# Designing a minibinder against a Campylobacter WG repeat-containing protein

An arginine stands out from the strands of this target, a WG repeat-containing protein from Campylobacter, with aromatic and small nonpolar residues beside it and an aspartate farther along. Facing it is a helical minibinder of 87 residues. Every complex here is a computer model, and every binding outcome is a prediction drawn from such models.

Target sequence: MGFIDKSGNFAIEPRFDEVNHFKEERAVVRVGELWGVIDKSGKFILEPQKFDYIFDEFYGGMLNFRVNRKSGCLDIDGKVAIEPKFDDIYVFEGDATAASVDYKRVFIDKKGRILPISYYFEIED

Starting binder: QSEEEVREAIERLRDYILSKSPEVGELADELVDLLYEIEATVEEVEEVLNLIMKSKDIKKAVKRSIKLMGMWKKLFDWRRRIYGRRR

Modelled complex:
Amino acid sequence: MGFIDKSGNFAIEPRFDEVNHFKEERAVVRVGELWGVIDKSGKFILEPQKFDYIFDEFYGGMLNFRVNRKSGCLDIDGKVAIEPKFDDIYVFEGDATAASVDYKRVFIDKKGRILPISYYFEIED
Amino acid sequence: QSEEEVREAIERLRDYILSKSPEVGELADELVDLLYEIEATVEEVEEVLNLIMKSKDIKKAVKRSIKLMGMWKKLFDWRRRIYGRRR
């Protein structure tokens, strides 16, 4: 599978076993049992590798994945932005998101730092 | 944590909100629904209540609580679906 431009020509020649749509200038693609990330020229930003899970697309510059049954995130450069140490991470629709670790619900930022809920409240000193 | 203890904690939160800002009753009901939907613990309900009590603007605090609990609900619902293996 590949990607077609507005004229019906291949912008990226079909060489993937599965492709997801472009979002944030990136597409998540499958080659065999491996998953990678490409830019709009078809160049790998993340070389195909094995995941337990990888999400279909980026959210807020973050791509959720699982390895060894733990969740983490890649950034748009394919680098690990959040080390896979969480049980679950929801997508980033802003600067923070819901996650869980050791069966406790938490909120985390884009660096994987656990935020107290008070972070979201304007409280009196 | 019994269901009764959770219900009592949620009732205290709802009663507090309505006592301070009766005009936000629909938002209070929305927050209550979310707390039940995510199966919130007494500890989680009491932490939200404490933060609302400390807030300068009750309506804004309730709206932020709804946003936060809404994110936990999305995670809660998403977890139940992923056991079917998307990939």

Each candidate is compared with the parent, the best design so far. Substitutions are always in the binder, and they come in pairs, so their separate effects can only be inferred.

## Helix 3 and the loops beside it

The first candidate carries E44->A and S55->A. E44, in helix 3, forms a salt bridge with that arginine, target R105, while loop residue S55 has no lasting contact. Should the binder carry both, its predicted affinity will fall. Neither alanine engages the target, and losing the charge pair is the likeliest cause.

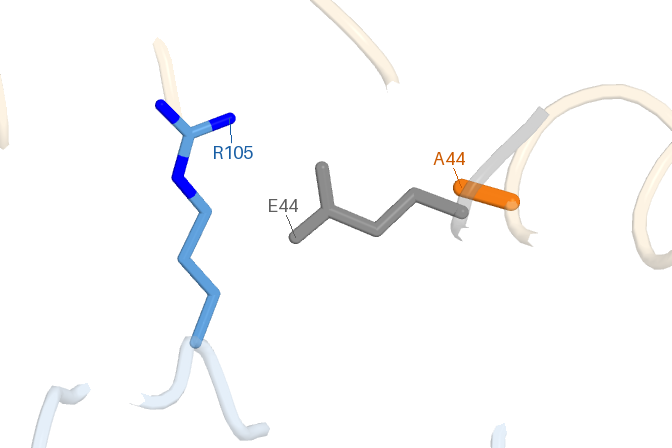
E44->A beside target R105, with the old side chain gray, the new one orange and target residues blue, as in all the close-ups. Each close-up shows one of several predicted models, with close polar atoms joined by dashes; the text follows the consensus of the predictions, so the two can differ.

Next come E47->M and L51->D in helix 3. E47 rests against target I117, and L51 against I117, S118 and F121. The way I read the models, this is a loss for binding. M47 keeps its contact, but D51 reaches only F121. A carboxylate probably suits this largely nonpolar loop poorly.

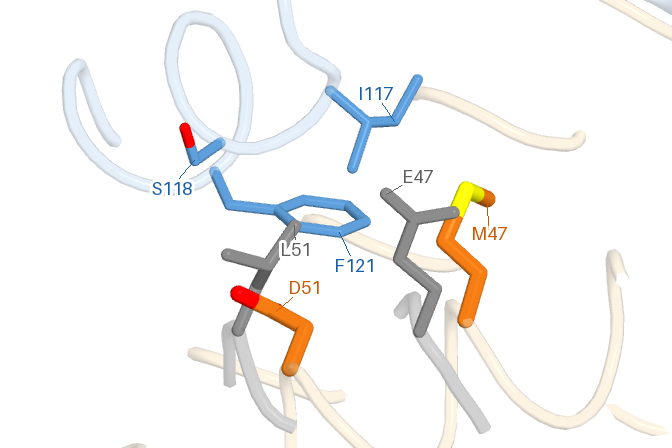
L51->D and E47->M with target I117, S118 and F121.

The binder is changed by A40->Y and R87->Q, at loop positions that graze target R105 and I54, respectively. What follows for predicted binding is impairment. Q87 makes no lasting contact. Y40 lies against R105, but binder I38 loses its packing and backbone hydrogen bond there, with E39 taking over the bond. The bulky ring may disturb how this loop sits.

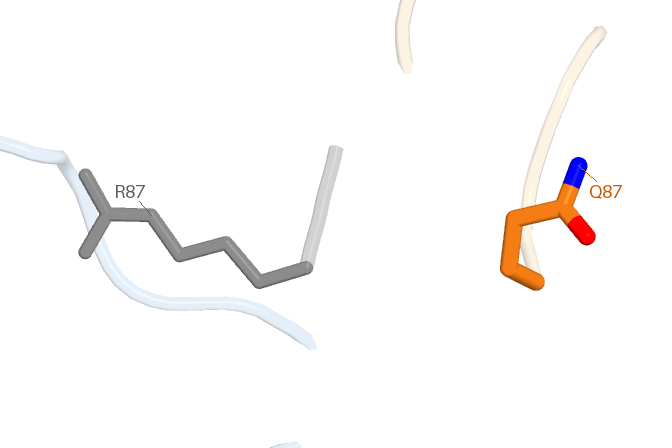
R87->Q, with the old binder overlaid on the new pose and no target residue near enough to draw.

## Helix 4 and the tail

R79, in helix 4, lies against target D88 and forms a salt bridge with it, while R87 only brushes target I54. The R79->S and R87->T substitutions are about neutral for predicted affinity. T87 is disengaged, but S79 hydrogen-bonds to D88, which suggests that a small polar partner can stand in for the charge.

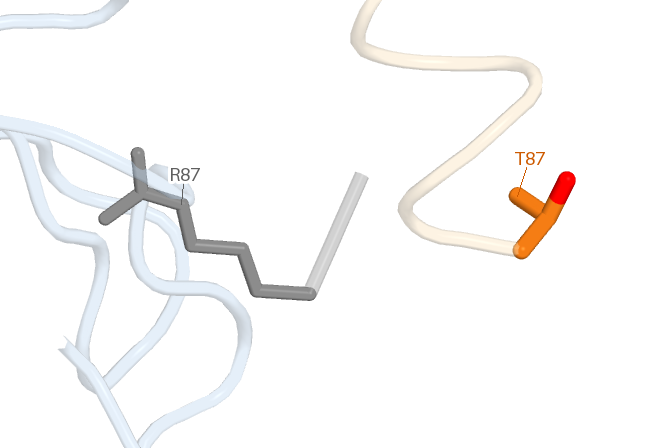
R87->T, with the old binder overlaid on the new pose and no target residue near enough to draw.

The same arginines, by target D88 and I54, now undergo R79->K and R87->E. Should the binder carry these, its computed affinity will hold about steady. K79 preserves the salt bridge and E87 finds no partner. The last residue seems to matter little in this parent, even with its charge reversed.

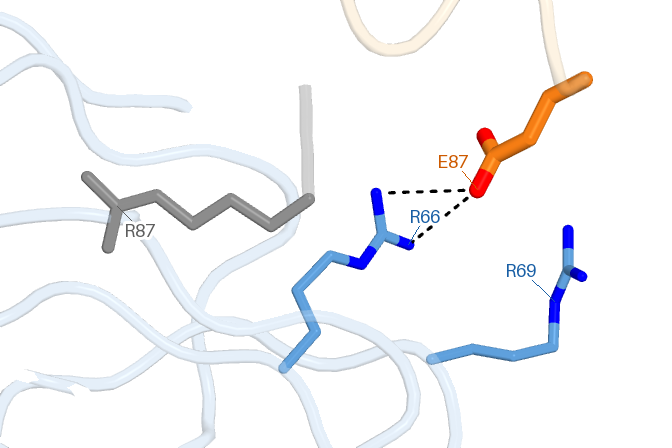
R87->E near target R66 and R69, with the old binder overlaid on the new pose.

S65->R and K74->L both alter helix 4. S65 skims target F121, while K74 lies along target Y90 and pairs with E93. As I see the prediction, this is a large loss for binding. No reliable bound arrangement emerges, so contacts cannot explain it. Crowding by the arginine and removal of the lysine's charge are both possible causes.

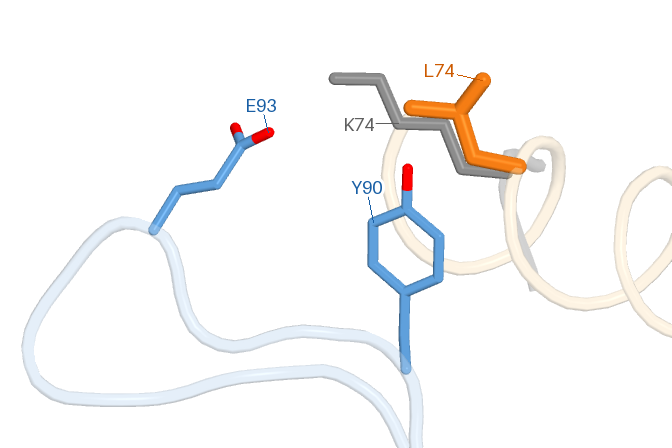
K74->L with target Y90 and E93.

## The aromatic patch and its edges

Helix 4 is changed by R64->W and F76->I. R64 hydrogen-bonds to the backbone of target Y120, and F76 grazes R105. What follows for modelled binding is enhancement, and this candidate becomes the parent. I76 stays marginal, whereas W64 settles against target F107 and Y120. A broad indole plausibly suits those rings, even though binder L68 and W72 give up some aromatic contacts.

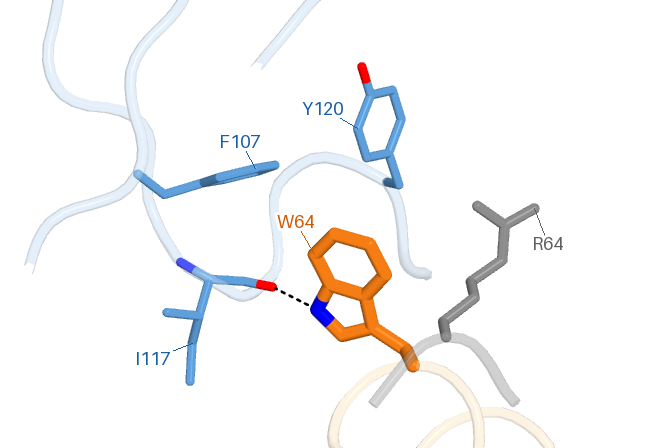
R64->W with target F107, I117 and Y120.

E47 rests on target I117, and K60, in helix 4, has no persistent partner. The E47->Y and K60->W substitutions reduce predicted affinity. Y47 still meets I117 and W60 reaches target E122, but binder L68 loses I117. A tryptophan beside an acidic loop residue may gain too little to offset that shift.

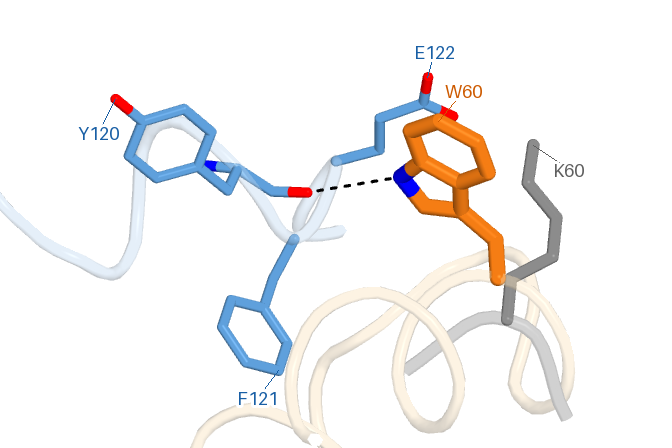
K60->W with target Y120, F121 and E122.

## The tyrosines and the aspartate

Next are K74->R and I82->N in helix 4. K74 meets target Y90 and E93, and I82 leans on target Y53. Should the binder carry both, its predicted affinity will rise, so they enter the parent. R74 gives up the E93 salt bridge but lies against Y90 and hydrogen-bonds to it, as a flat guanidinium group can. N82 largely withdraws from Y53, while binder W78 picks up that ring and R87 pairs with target D56. Any of these shifts could contribute.

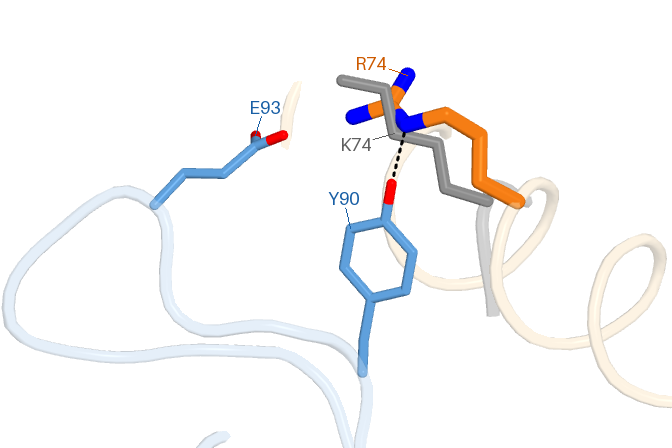
K74->R with target Y90 and E93.

E47->D shortens the side chain on target I117, and R79->M replaces the salt-bridge partner of target D88, which also sits near the like-charged target R66. To my eye, the models show a large loss for binding. D47 scarcely reaches I117, and M79 touches D88 without a polar bond. Since serine and lysine were tolerated at 79, D88 may need a polar partner, though the shorter D47 could equally be responsible.

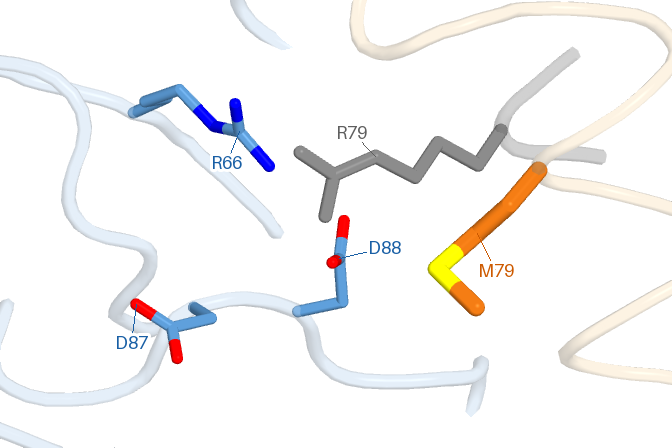
R79->M with target R66, D87 and D88.

## The arginine and the central strands

The binder is changed by A40->Q and E44->S. A40 is at the fringe of target R105, and E44 holds the salt bridge to it. What follows for predicted binding is severe impairment. Q40 stays peripheral and S44 loses contact. As with alanine at 44, the missing carboxylate is the natural suspect.

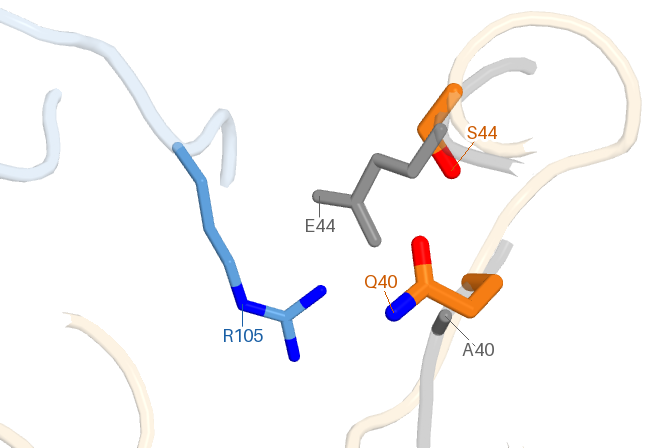
A40->Q and E44->S with target R105.

In the middle of helix 4, W72 covers target A98, R105 and V106 and hydrogen-bonds to the V106 backbone, while L75 meets target D88, Y90 and A99. The W72->F and L75->M substitutions enhance computed affinity and are carried forward. F72 forfeits the hydrogen bond but adds F107, and M75 extends to A98 and R105. A smaller ring beside a flexible chain may fit these strands more closely.

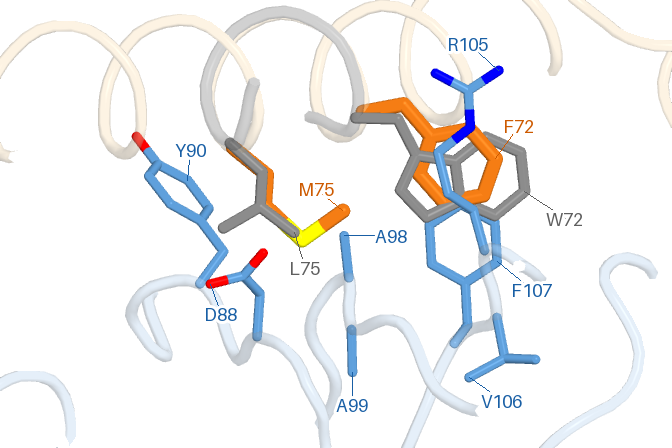
L75->M and W72->F with target D88, Y90, A98, A99, R105, V106 and F107.

A61->L and M71->I also lie in helix 4. A61 touches target F121, and M71 spans target Y90, T97, A98 and F107. Should the binder carry this pair, its predicted affinity will fall sharply. L61 still meets F121, but I71 keeps only A98 and F107. The branched isoleucine seems to lack methionine's reach, and leucine may crowd a space suited to alanine.

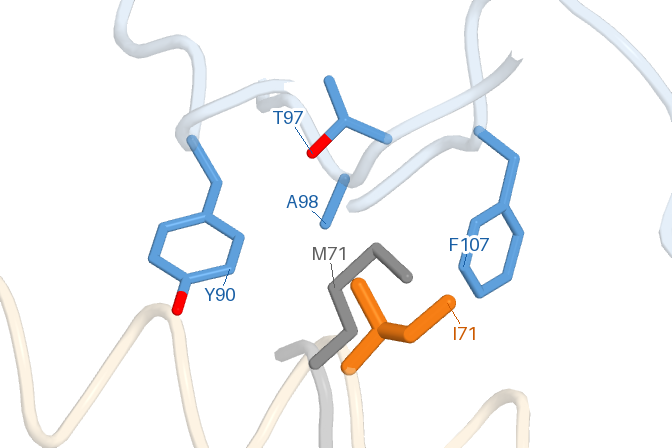
M71->I with target Y90, T97, A98 and F107.

Now come E39->K, at a loop position that brushes target R105, and E44->Q, at its salt-bridge partner. The way I see it, this is a large predicted loss for binding. K39 stays marginal, while Q44 lies against R105 and hydrogen-bonds to it. Glutamine keeps glutamate's shape, so charge appears to matter, although the added lysine may also repel R105.

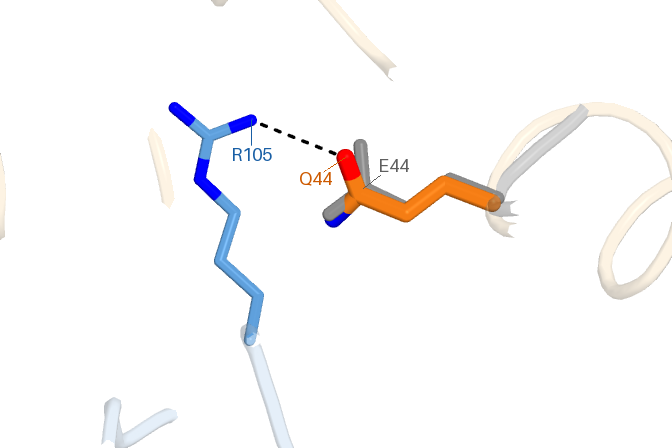
E44->Q with target R105.

## The two ends of the site

The binder is changed by A40->Q and R86->K, in loops that skim target R105 and D52, respectively. What follows for modelled binding is impairment. Both new side chains remain marginal, while binder I38, W64 and F72 lose packing against target R105, F121 and F107, in that order. The substituted residues' own contacts do not explain the result.

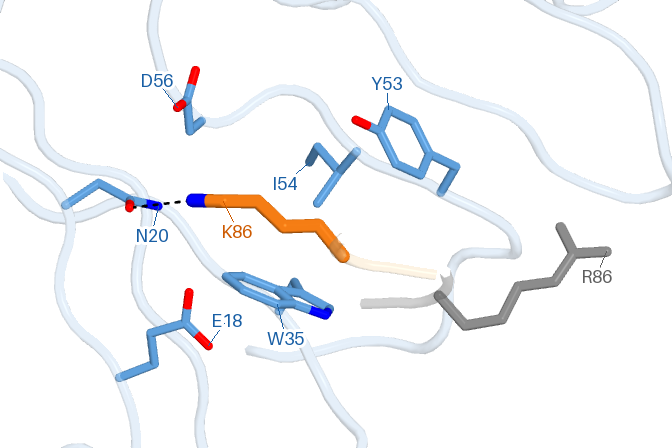
R86->K near target E18, N20, W35, Y53, I54 and D56, with the old binder overlaid on the new pose.

In helix 4, I76 hardly reaches target R105, and W78 lies against target F55 and Y90. The I76->E and W78->Y substitutions enhance predicted affinity, giving a new parent. E76 forms a salt bridge with R105, joining binder E44. Y78 keeps F55 and trades Y90 for Y53, with both ring contact and a hydrogen bond. Each plausibly helps by giving a polar target group a matching partner.

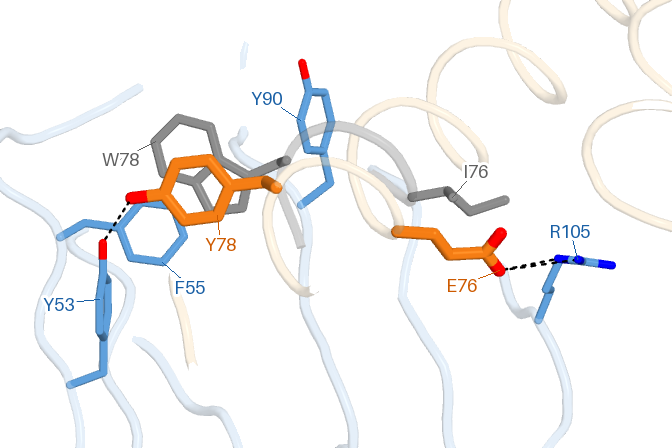
W78->Y and I76->E with target Y53, F55, Y90 and R105.

E39->Q alters the loop at the fringe of target R105. It comes with K54->I in helix 3, where the lysine touches target I123 and shares a backbone hydrogen bond with E124. Should the binder carry both, its expected affinity will hold about steady, and the parent stays. Q39 remains peripheral, and I54 keeps I123 without the hydrogen bond. These edge positions appear tolerant.

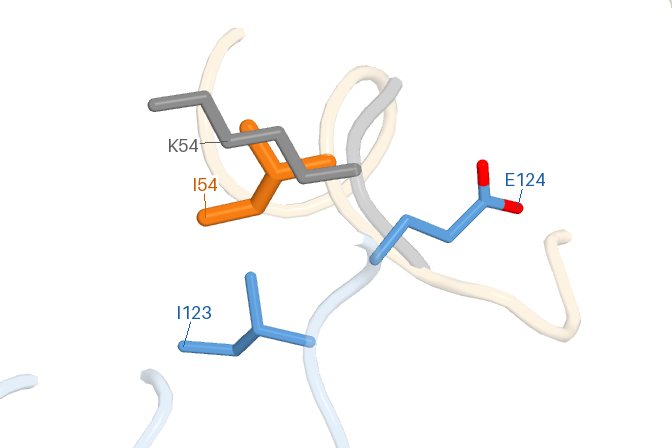
K54->I with target I123 and E124.

## The whole interface

The best design overall carries R64->W, W72->F, K74->R, L75->M, F76->E (by way of isoleucine), W78->Y and I82->N, all in helix 4. It is predicted to bind far better than the starting design, and its interface is modelled with confidence.

Final binder: QSEEEVREAIERLRDYILSKSPEVGELADELVDLLYEIEATVEEVEEVLNLIMKSKDIKKAVKWSIKLMGMFKRMEDYRRRNYGRRR

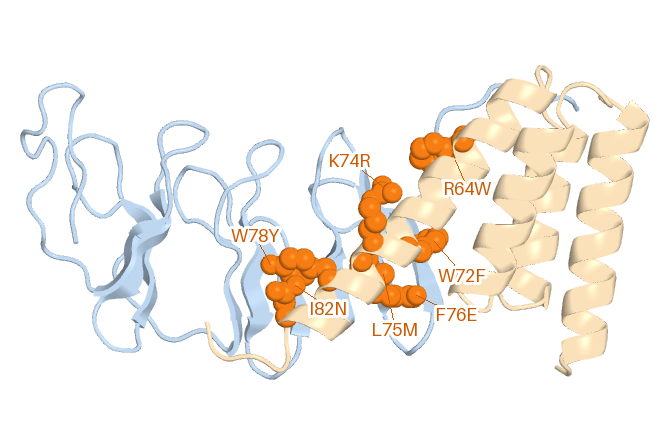
The final complex, with the target pale blue, the binder pale orange and side chains that differ from the start shown as orange spheres.

The predictions favor acidic partners for target R105, supplied by binder E44 and E76. Every candidate that removes the charge at 44 fares worse, even with glutamine. They also favor nonpolar cover from target A98 and A99 across F107 to I117, Y120 and F121: leucine at binder 51, tryptophan at 64, phenylalanine at 72 and flexible methionines at 71 and 75. Target Y90 and Y53 suit side chains that both lie against a ring and hydrogen-bond, here binder R74 and Y78. Target D88 appears to prefer a polar neighbor, a role that binder Y83 fills in the final model.

The models argue against an aspartate at binder 51, an isoleucine at 71, nonpolar residues at 74 or 79, and added bulk at 40, 60, 61 or 65. Replacing E47 also goes with weaker predicted binding each time. Each of these cautions rests on paired substitutions, so they are firmest where several candidates agree, as at E44.